Mutations in a minibinder against an Aestuariivivens HEPN domain protein

The target is a HEPN domain-containing protein from Aestuariivivens, and the sequence used may be a single domain of it. The binder is a helical protein of 93 residues.

Target sequence: MKNQSTQLFEKAFKNLTEANKELYRPEEDIIAYSICKNSQMAIMNFLKGYLSKRGVNPDAYKTIDQLFDKCKTLNKNFEKIDLSNLNCTNHEMDSRYCHEVSKINTCFATANNLYAFLKDEKELTS

Starting binder: SEEEEELAALVRAQQEEIAAVLRAALEEAERQGSDGAAELRRFLARVEESIEQNLPFPVAADVIQGFQEFVNRLPESLREFIRREQRERRRRR

Folding the sequences together gives this model.
């Protein structure tokens, strides 16, 4: 049976996979909302997975900002990650930010940067 | 993990498909005498380098994201060619 941290990281990878599949499609076929939604879900699941791995109940936090603030208290290196351009966190379904290609790329890039950070910190392996 | 390996495999397949589409587009651009050929050659070289060096995430993902923005800057005839090529390659899979 997989522990909670492992399950959350696996969900994050599934979210990145779905976002990446959508990103490669021809421009006229892209569902921009889906890319940003999956990217933000990946970010949430990565942060929750980290908290769970550190023995913190991730369900105590509801937003990306809350999760990230807690992660920063546990590991100051999280300050290197920039989440400030995720304007869709409060209005995921209706955000105009999620319709523009450049903003979609920002969401996806942010999720990938968080993944790379956690991998470099060796937090995803056990 | 299985999910992480699946993502890596997807990204690699996407890079290879992008390279194949760009090679076809470069041939078309050269046939047309399009000024886009030089930019196509440069971007294709970046994609091939990323594949050859097996560059880590997110560097490989950066190339995939850049592909969309790059295509949007091309002349319409080349954009239409690329769209058709992408659709045809999807059908063959």
């Amino acid at each position: 049976m997989k522990n909670q941290s492992t399950q959350l990281f696996e969900k994050a990878f599934k979210n990145l996979t779905e976002a990446n599949k959508e990103l490669y499609r021809p421009e006229e076929d892209i569902i921009a909302y889906s890319i940003c939604k999956n990217s933000q879900m990946a970010i949430m699941n990565f942060l929750k997975g980290y908290l769970s791995k550190r023995g913190v109940n991730p369900d105590a936090y509801k937003t990306i900002d809350q999760l990230f603030d807690k992660c920063k208290t546990l590991n100051k290196n999280f300050e290197k990650i920039d989440l400030s351009n995720l304007n869709c966190t409060n209005h995921e379904m209706d955000s105009r930010y999620c319709h523009e290609v450049s903003k979609i790329n920002t969401c996806f890039a942010t999720a990938n940067n968080l993944y790379a950070f956690l991998k470099d910190e060796k937090e995803l392996t056990s | 993990s299985e999910e992480e390996e699946e993502l890596a495999a997807l990204v690699r397949a996407q890079q290879e498909e992008i390279a194949a589409v760009l090679r076809a587009a470069l041939e078309e651009a050269e046939r047309q005498g399009s000024d886009g050929a030089a930019e196509l050659r440069r971007f294709l070289a970046r994609v091939e380098e990323s594949i050859e060096q097996n560059l880590p995430f997110p560097v490989a993902a950066d190339v995939i994201q850049g592909f969309q923005e790059f295509v949007n800057r091309l002349p319409e005839s080349l954009r239409e060619f690329i769209r058709r090529e992408q659709r045809e390659r999807r059908r063959r899979r």

The site comprises a helical stretch of the target from E10 to L23, the adjoining segment from Y24 to I30, and a helical face from N105 to K119. All structures and binding changes reported here are computed, and none is measured. Each mutant is compared with the template, meaning the best design so far. Mutations are always in the binder.

1. L7E/L10A/Q86R alters two leucines of helix 1 and a glutamine of helix 4. Binder L7 lies against target L16 and T17, binder L10 against target T17, N20 and K21, and binder Q86 meets target P26 and hydrogen-bonds to the Y24 backbone. The mutations are expected to weaken binding greatly. The mutant cannot be placed reliably on the target. Losing nonpolar bulk from helix 1 is a plausible cause, although the three effects cannot be separated.

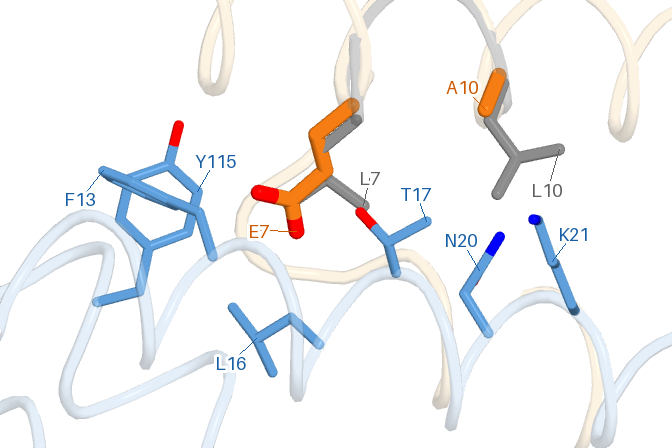
L7E and L10A, with the mutant laid onto the template's pose, near target L16, T17, N20 and K21; old side chains are gray, new ones orange and target residues blue. Only one of the repeated predictions is pictured each time, with dashes for its possible hydrogen bonds; the text follows the consensus of the predictions, so the two can differ.

2. L7M changes only the leucine that contacts target L16 and T17. In the model, it severely impairs binding, and no dependable pose emerges. Because methionine is also hydrophobic, this position probably needs the branched shape of leucine as well as its nonpolar character.

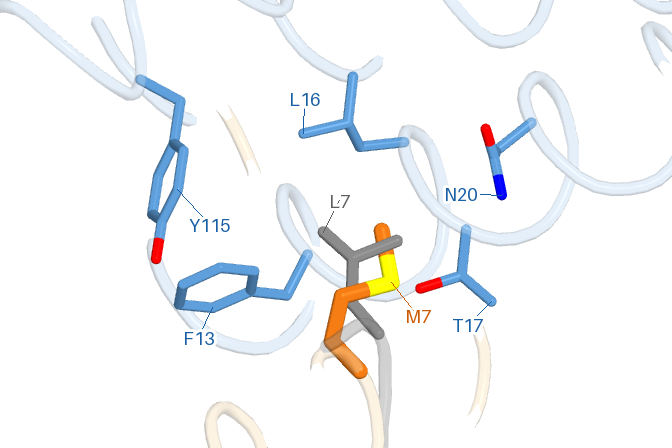
L7M with target F13, L16, T17, N20 and Y115.

3. E17Q removes the charge from a helix 1 residue resting against target Y24. Following this mutation, predicted binding is essentially unaltered, and the template stays. The glutamine keeps the same contact, suggesting that the ring of target Y24 does not need a charged neighbor here.

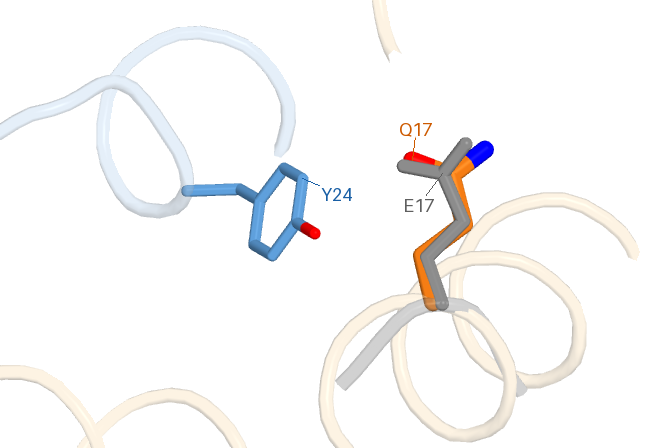
E17Q beside target Y24.

4. R87Y replaces a helix 4 arginine that forms a salt bridge with target E28. The computed verdict is neutral, so the mutation is not kept. The tyrosine makes no lasting contact with the target, and binder Q68 loses its backbone hydrogen bond. The salt bridge appears dispensable in this template.

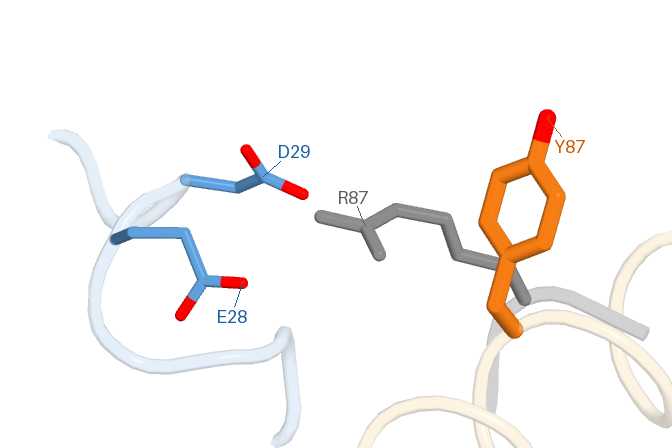
R87Y near target E28 and D29.

5. S1W/L7T changes the terminal serine, which only grazes target F13, and the leucine over target L16 and T17. Of the two designs, the template is the better predicted binder by a wide margin. The mutant's position is unresolved. Threonine is shorter and more polar than leucine and less suited to a helix, which could suffice, leaving the tryptophan's effect unknown.

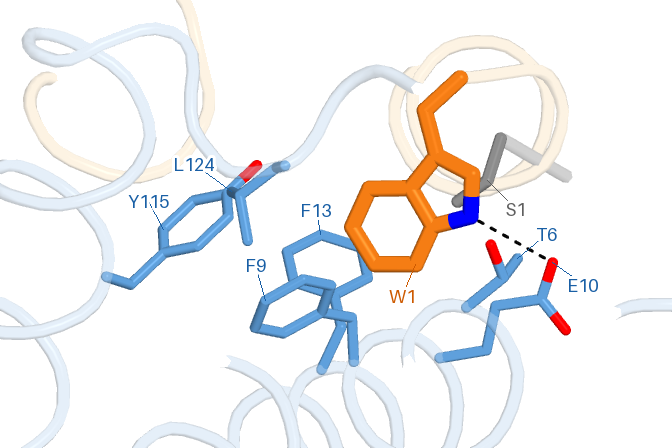
S1W with target residues including F9, E10, F13 and Y115.

6. In E3D/F57W, the original glutamate contacts target E10, F13 and K14, with its negative charge near that of E10. The phenylalanine, in helix 3, contacts target N112 and Y115. The pair is expected to weaken binding, and the modeled placement is uncertain. Aspartate retains the potentially repulsive charge, while tryptophan may be too bulky.

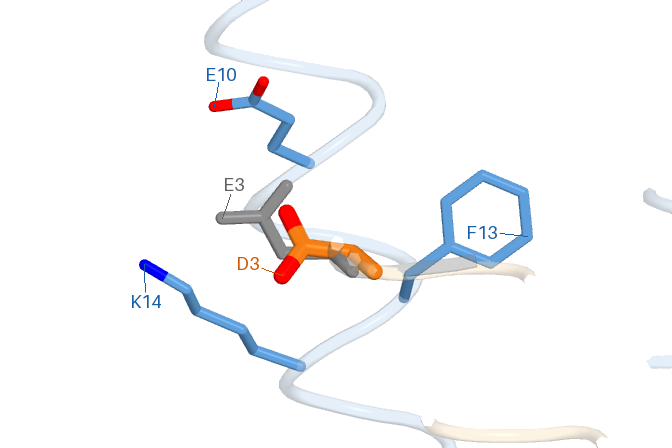
E3D near target E10, F13 and K14.

7. Q65D/R87W replaces a helix 3 glutamine, which touches target F108 and hydrogen-bonds to the N105 backbone, and the arginine paired with target E28. Modeled binding is strongly impaired, with no trustworthy complex. Since position 87 tolerates tyrosine, suspicion falls more on a short, charged aspartate beside the nonpolar ring of target F108, though this is not isolated.

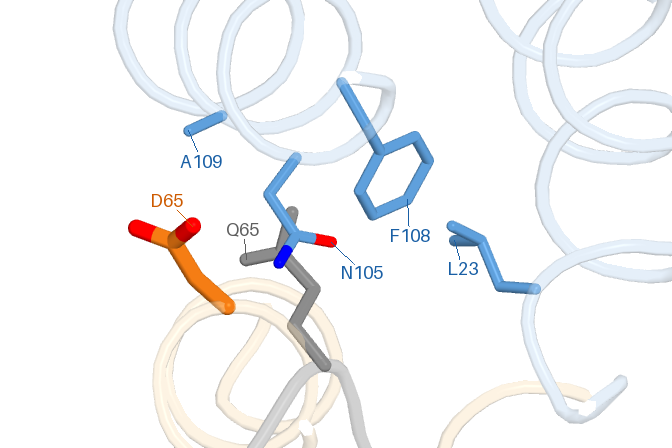
Q65D with target L23, N105, F108 and A109.

8. I18F/F67T/Q68V changes two residues that lie against target Y24 and a glutamine hydrogen-bonded to the target L23 backbone. Following these mutations, predicted binding is sharply reduced. The model finds no convincing arrangement. The fit around target Y24 is probably disturbed, and the valine side chain cannot hydrogen-bond.

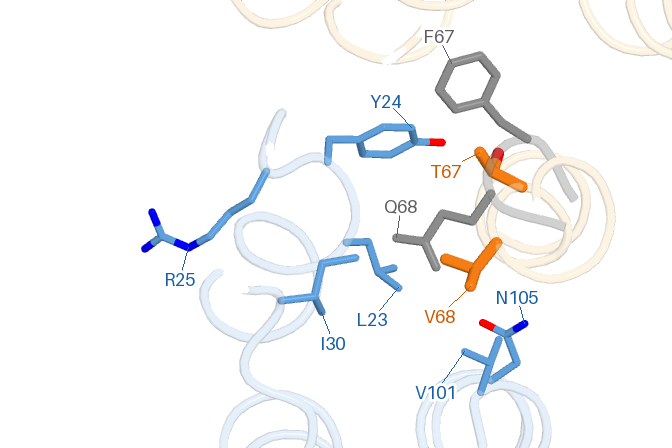
Q68V and F67T with target residues including L23, Y24, R25 and I30.

9. Q68E puts a charge on the residue whose amide bonds to the target L23 backbone. The computed verdict is neutral, and the template is retained. The glutamate only skims target L23, Y24 and R25, and binder Q86 also loses its backbone bond. New contacts from binder A61 to target F108 and from binder Q65 to target N105 may compensate.

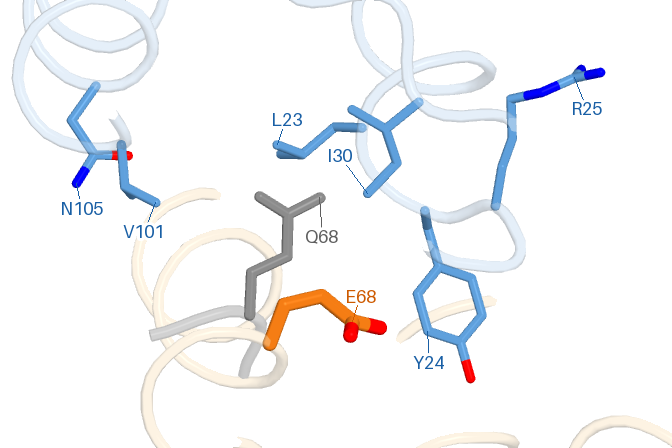
Q68E with target residues including L23, Y24 and R25.

10. E3Y/E17R replaces two helix 1 glutamates, one over target E10, F13 and K14 and the other against target Y24. Predicted binding is better for the template than for the mutant, whose pose is doubtful. Removing the negative charge near target E10 is thus not enough here, perhaps because one or both larger side chains fit poorly.

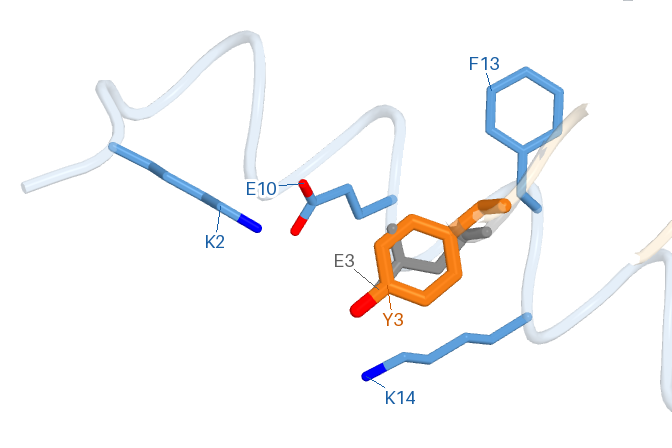
E3Y near target E10, F13 and K14.

11. In E5R/Q65M/R83H, binder E5 has no persistent target contact, binder Q65 meets target F108 and the N105 backbone, and binder R83 forms a salt bridge with target E28. The combination is expected to improve binding and becomes the template. The methionine lies across target F108 and A109, while the histidine rests on target P26 and hydrogen-bonds to E28. The new arginine stays out of the interface, and binder R87 gains a salt bridge to target D29 as binder R90 loses one. Better coverage of nonpolar surface is a likely explanation, but no single mutation can be credited.

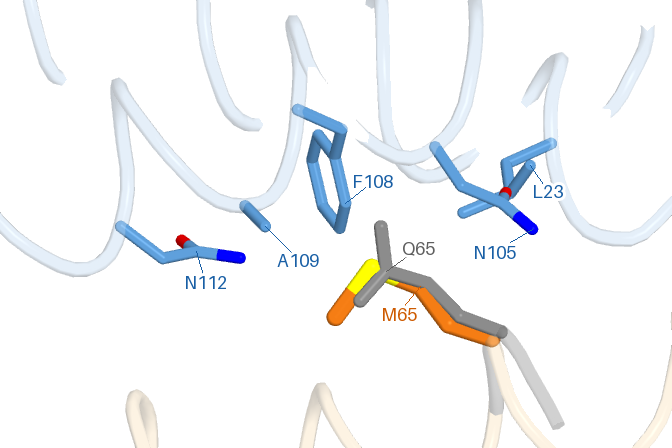
Q65M with target residues including N105, F108 and A109.

12. E3A/Q68N shortens the glutamate near target E10 and the glutamine, which in this template bonds to the backbone of target L23 and R25. In the model, the pair enhances binding, and it is carried forward. The alanine still touches target E10 and F13, and the asparagine keeps the bond to target L23, although binder H83 and Q86 lose hydrogen bonds. Relieving charge repulsion without adding bulk would fit the results for aspartate and tyrosine at position 3, but the asparagine may also contribute.

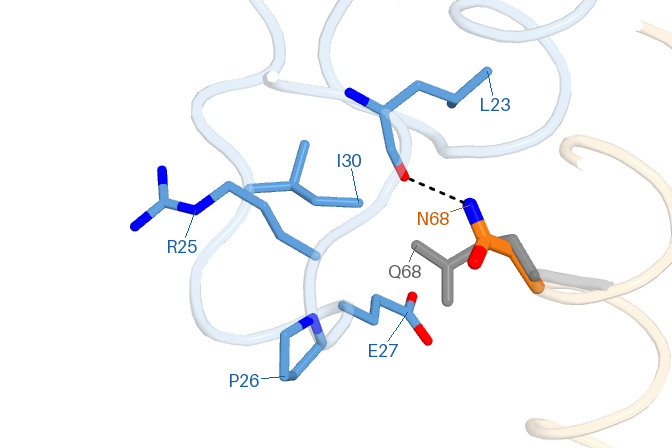
Q68N with target residues including L23, R25 and P26.

13. R87M replaces an arginine that now contacts target P26 and forms salt bridges with both E28 and D29. Following this mutation, predicted binding is reduced. The methionine only brushes target P26 and cannot pair with either acid. The contrast with R87Y suggests that the arginine matters more once it engages this wider patch.

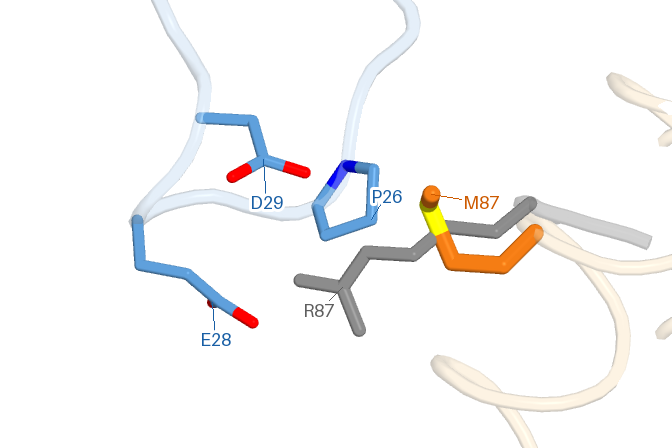
R87M near target P26, E28 and D29.

14. In Q14E/A61N, the helix 1 glutamine bonds to the target N20 backbone and touches Y24, while the helix 3 alanine lightly meets target F108 and N112. The computed verdict is unfavorable. The glutamate keeps only the contact with target Y24, and binder E17 loses its hydrogen bond to that tyrosine. The asparagine bonds to target N20 and touches F108, apparently without making up the loss. Glutamate cannot donate a hydrogen bond to a backbone carbonyl, which may explain the decline.

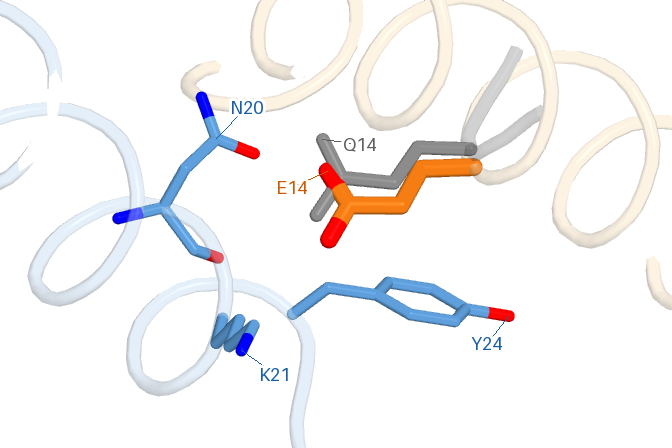
Q14E with target N20, K21 and Y24.

15. E4L/N68I/Q86E alters three polar residues. Binder E4 contacts target F13, hydrogen-bonds to Y115 and forms a salt bridge with K119. Binder N68 bonds to the target L23 backbone, and binder Q86 touches target Y24 and P26. The template is by far the better predicted binder, and the mutant has no credible placement. Leucine and isoleucine cannot make the polar bonds they replace, a likely source of the loss.

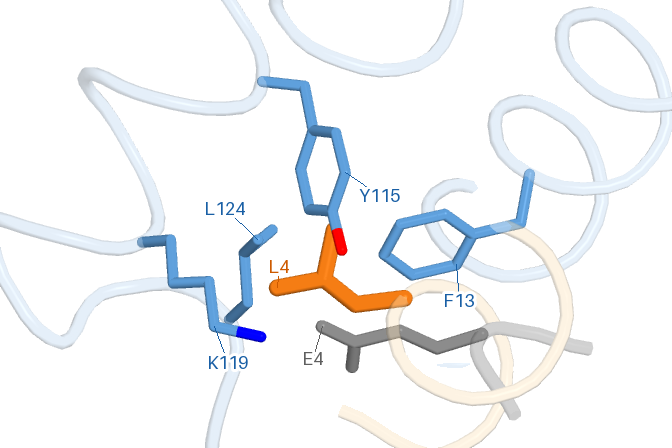
E4L, with the mutant laid onto the template's pose, near target F13, Y115 and K119.

16. L7A/A61L shrinks the leucine over target L16 and T17 and enlarges the alanine near target F108 and N112. The pair is expected to weaken binding greatly. The new alanine scarcely reaches target T17, and binder Q14 and E17 lose their bonds to the target N20 backbone and Y24, respectively. The new leucine does contact target F108 and N112. As with the other position 7 mutants, helix 1 seems to sit poorly without its leucine.

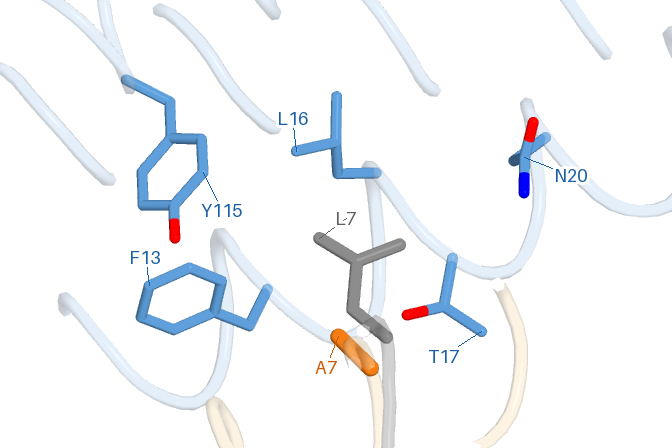
L7A with target F13, L16, T17, N20 and Y115.

17. F57I replaces the aromatic ring lying against target N112 and Y115. Modeled binding is enhanced, and the mutant becomes the template. The isoleucine itself makes only faint contact with target Y115, but binder L7 and P58 now reach that tyrosine, and binder D62 hydrogen-bonds to target N112. The smaller side chain probably lets its neighbors settle closer, consistent with the decline seen in the tryptophan-containing mutant.

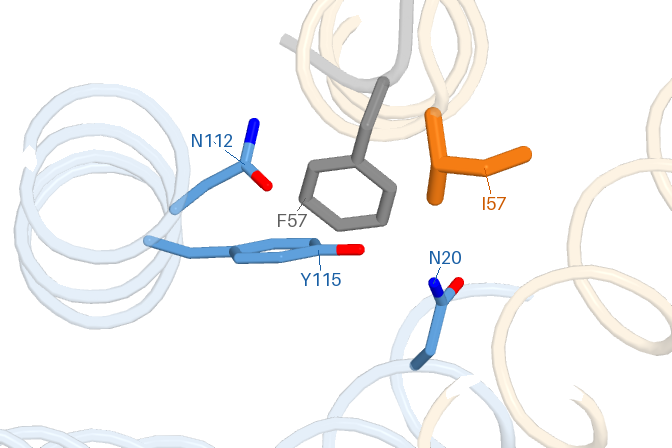
F57I with target N20, N112 and Y115.

18. In E52A/N72E/H83R, the helix 2 glutamate has no regular target contact, the helix 3 asparagine hydrogen-bonds to target E27, and the histidine rests on target P26. Following these mutations, predicted binding is reduced. The alanine remains outside the interface, and the arginine keeps the contact with target P26. The new glutamate touches target V101 but brings a negative charge close to E27, a plausible penalty. Binder R87 also loses its salt bridge to target D29.

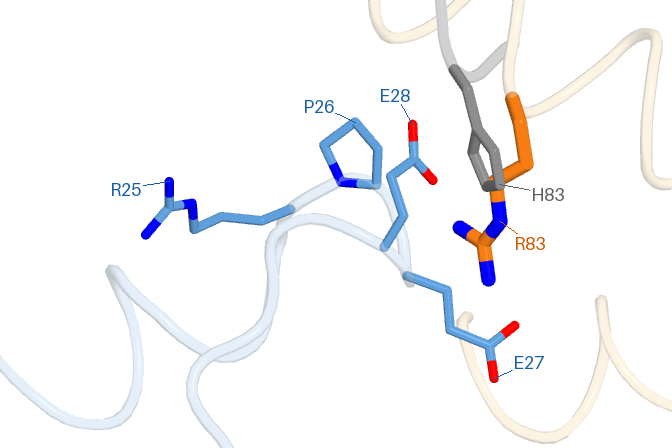
H83R near target R25, P26, E27 and E28.

19. E4R/L10A/M65G changes the glutamate bonded to target Y115 and K119, the leucine over target T17, N20 and K21, and the methionine over target N105, F108 and A109. The computed verdict is strongly unfavorable, and the pose is unreliable. Arginine may repel target K119, alanine and glycine remove nonpolar surface, and glycine can destabilize a helix.

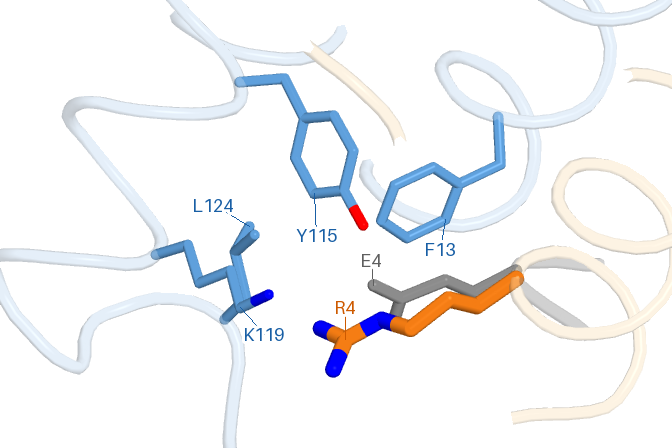
E4R near target F13, Y115 and K119.

The best design overall is mutant 17, which carries E3A/E5R/F57I/Q65M/Q68N/R83H. It is predicted to bind far better than the starting design, and its interface is modeled with confidence.

Final binder: SEAERELAALVRAQQEEIAAVLRAALEEAERQGSDGAAELRRFLARVEESIEQNLPIPVAADVIMGFNEFVNRLPESLREFIHREQRERRRRR

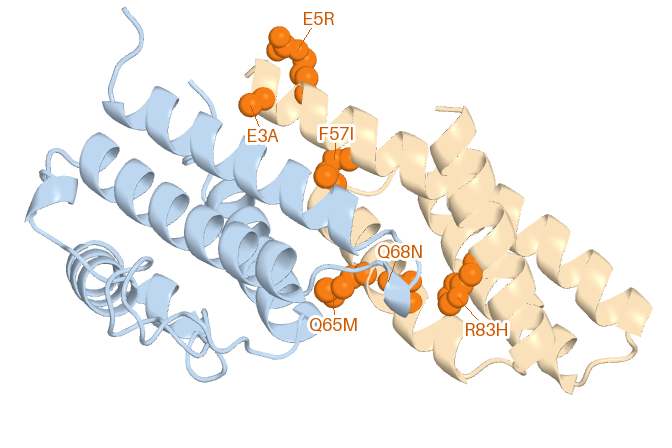
The final complex, with the target pale blue, the binder pale orange and side chains that differ from the start as orange spheres.

The predictions favor an interface anchored by helix 1, above all by leucine at binder position 7 against target L16, T17 and Y115. Even methionine is a poor substitute. Evidence from combined mutations also supports keeping binder E4 for target Y115 and K119, binder L10 for target T17, N20 and K21, and binder Q14 for target N20. Binder I18 and F67 provide nonpolar contact with target Y24, while position 17 accepts glutamate or glutamine.

In helix 3, the model prefers isoleucine to phenylalanine at position 57. Its preferred combinations have methionine at 65 over target F108 and A109, and asparagines at 68 and 72 for the target L23 backbone and E27. They also have a small, uncharged residue at position 3 in helix 1 and histidine at 83 against target P26. Arginine is favored at 87 when it can reach both target E28 and D29.

The predictions argue against replacing binder L7 and, less directly, against acidic side chains facing target E10 or E27, a positive charge facing target K119, large aromatics at binder positions 3 and 57, aspartate or glycine at 65, and branched nonpolar residues at 68.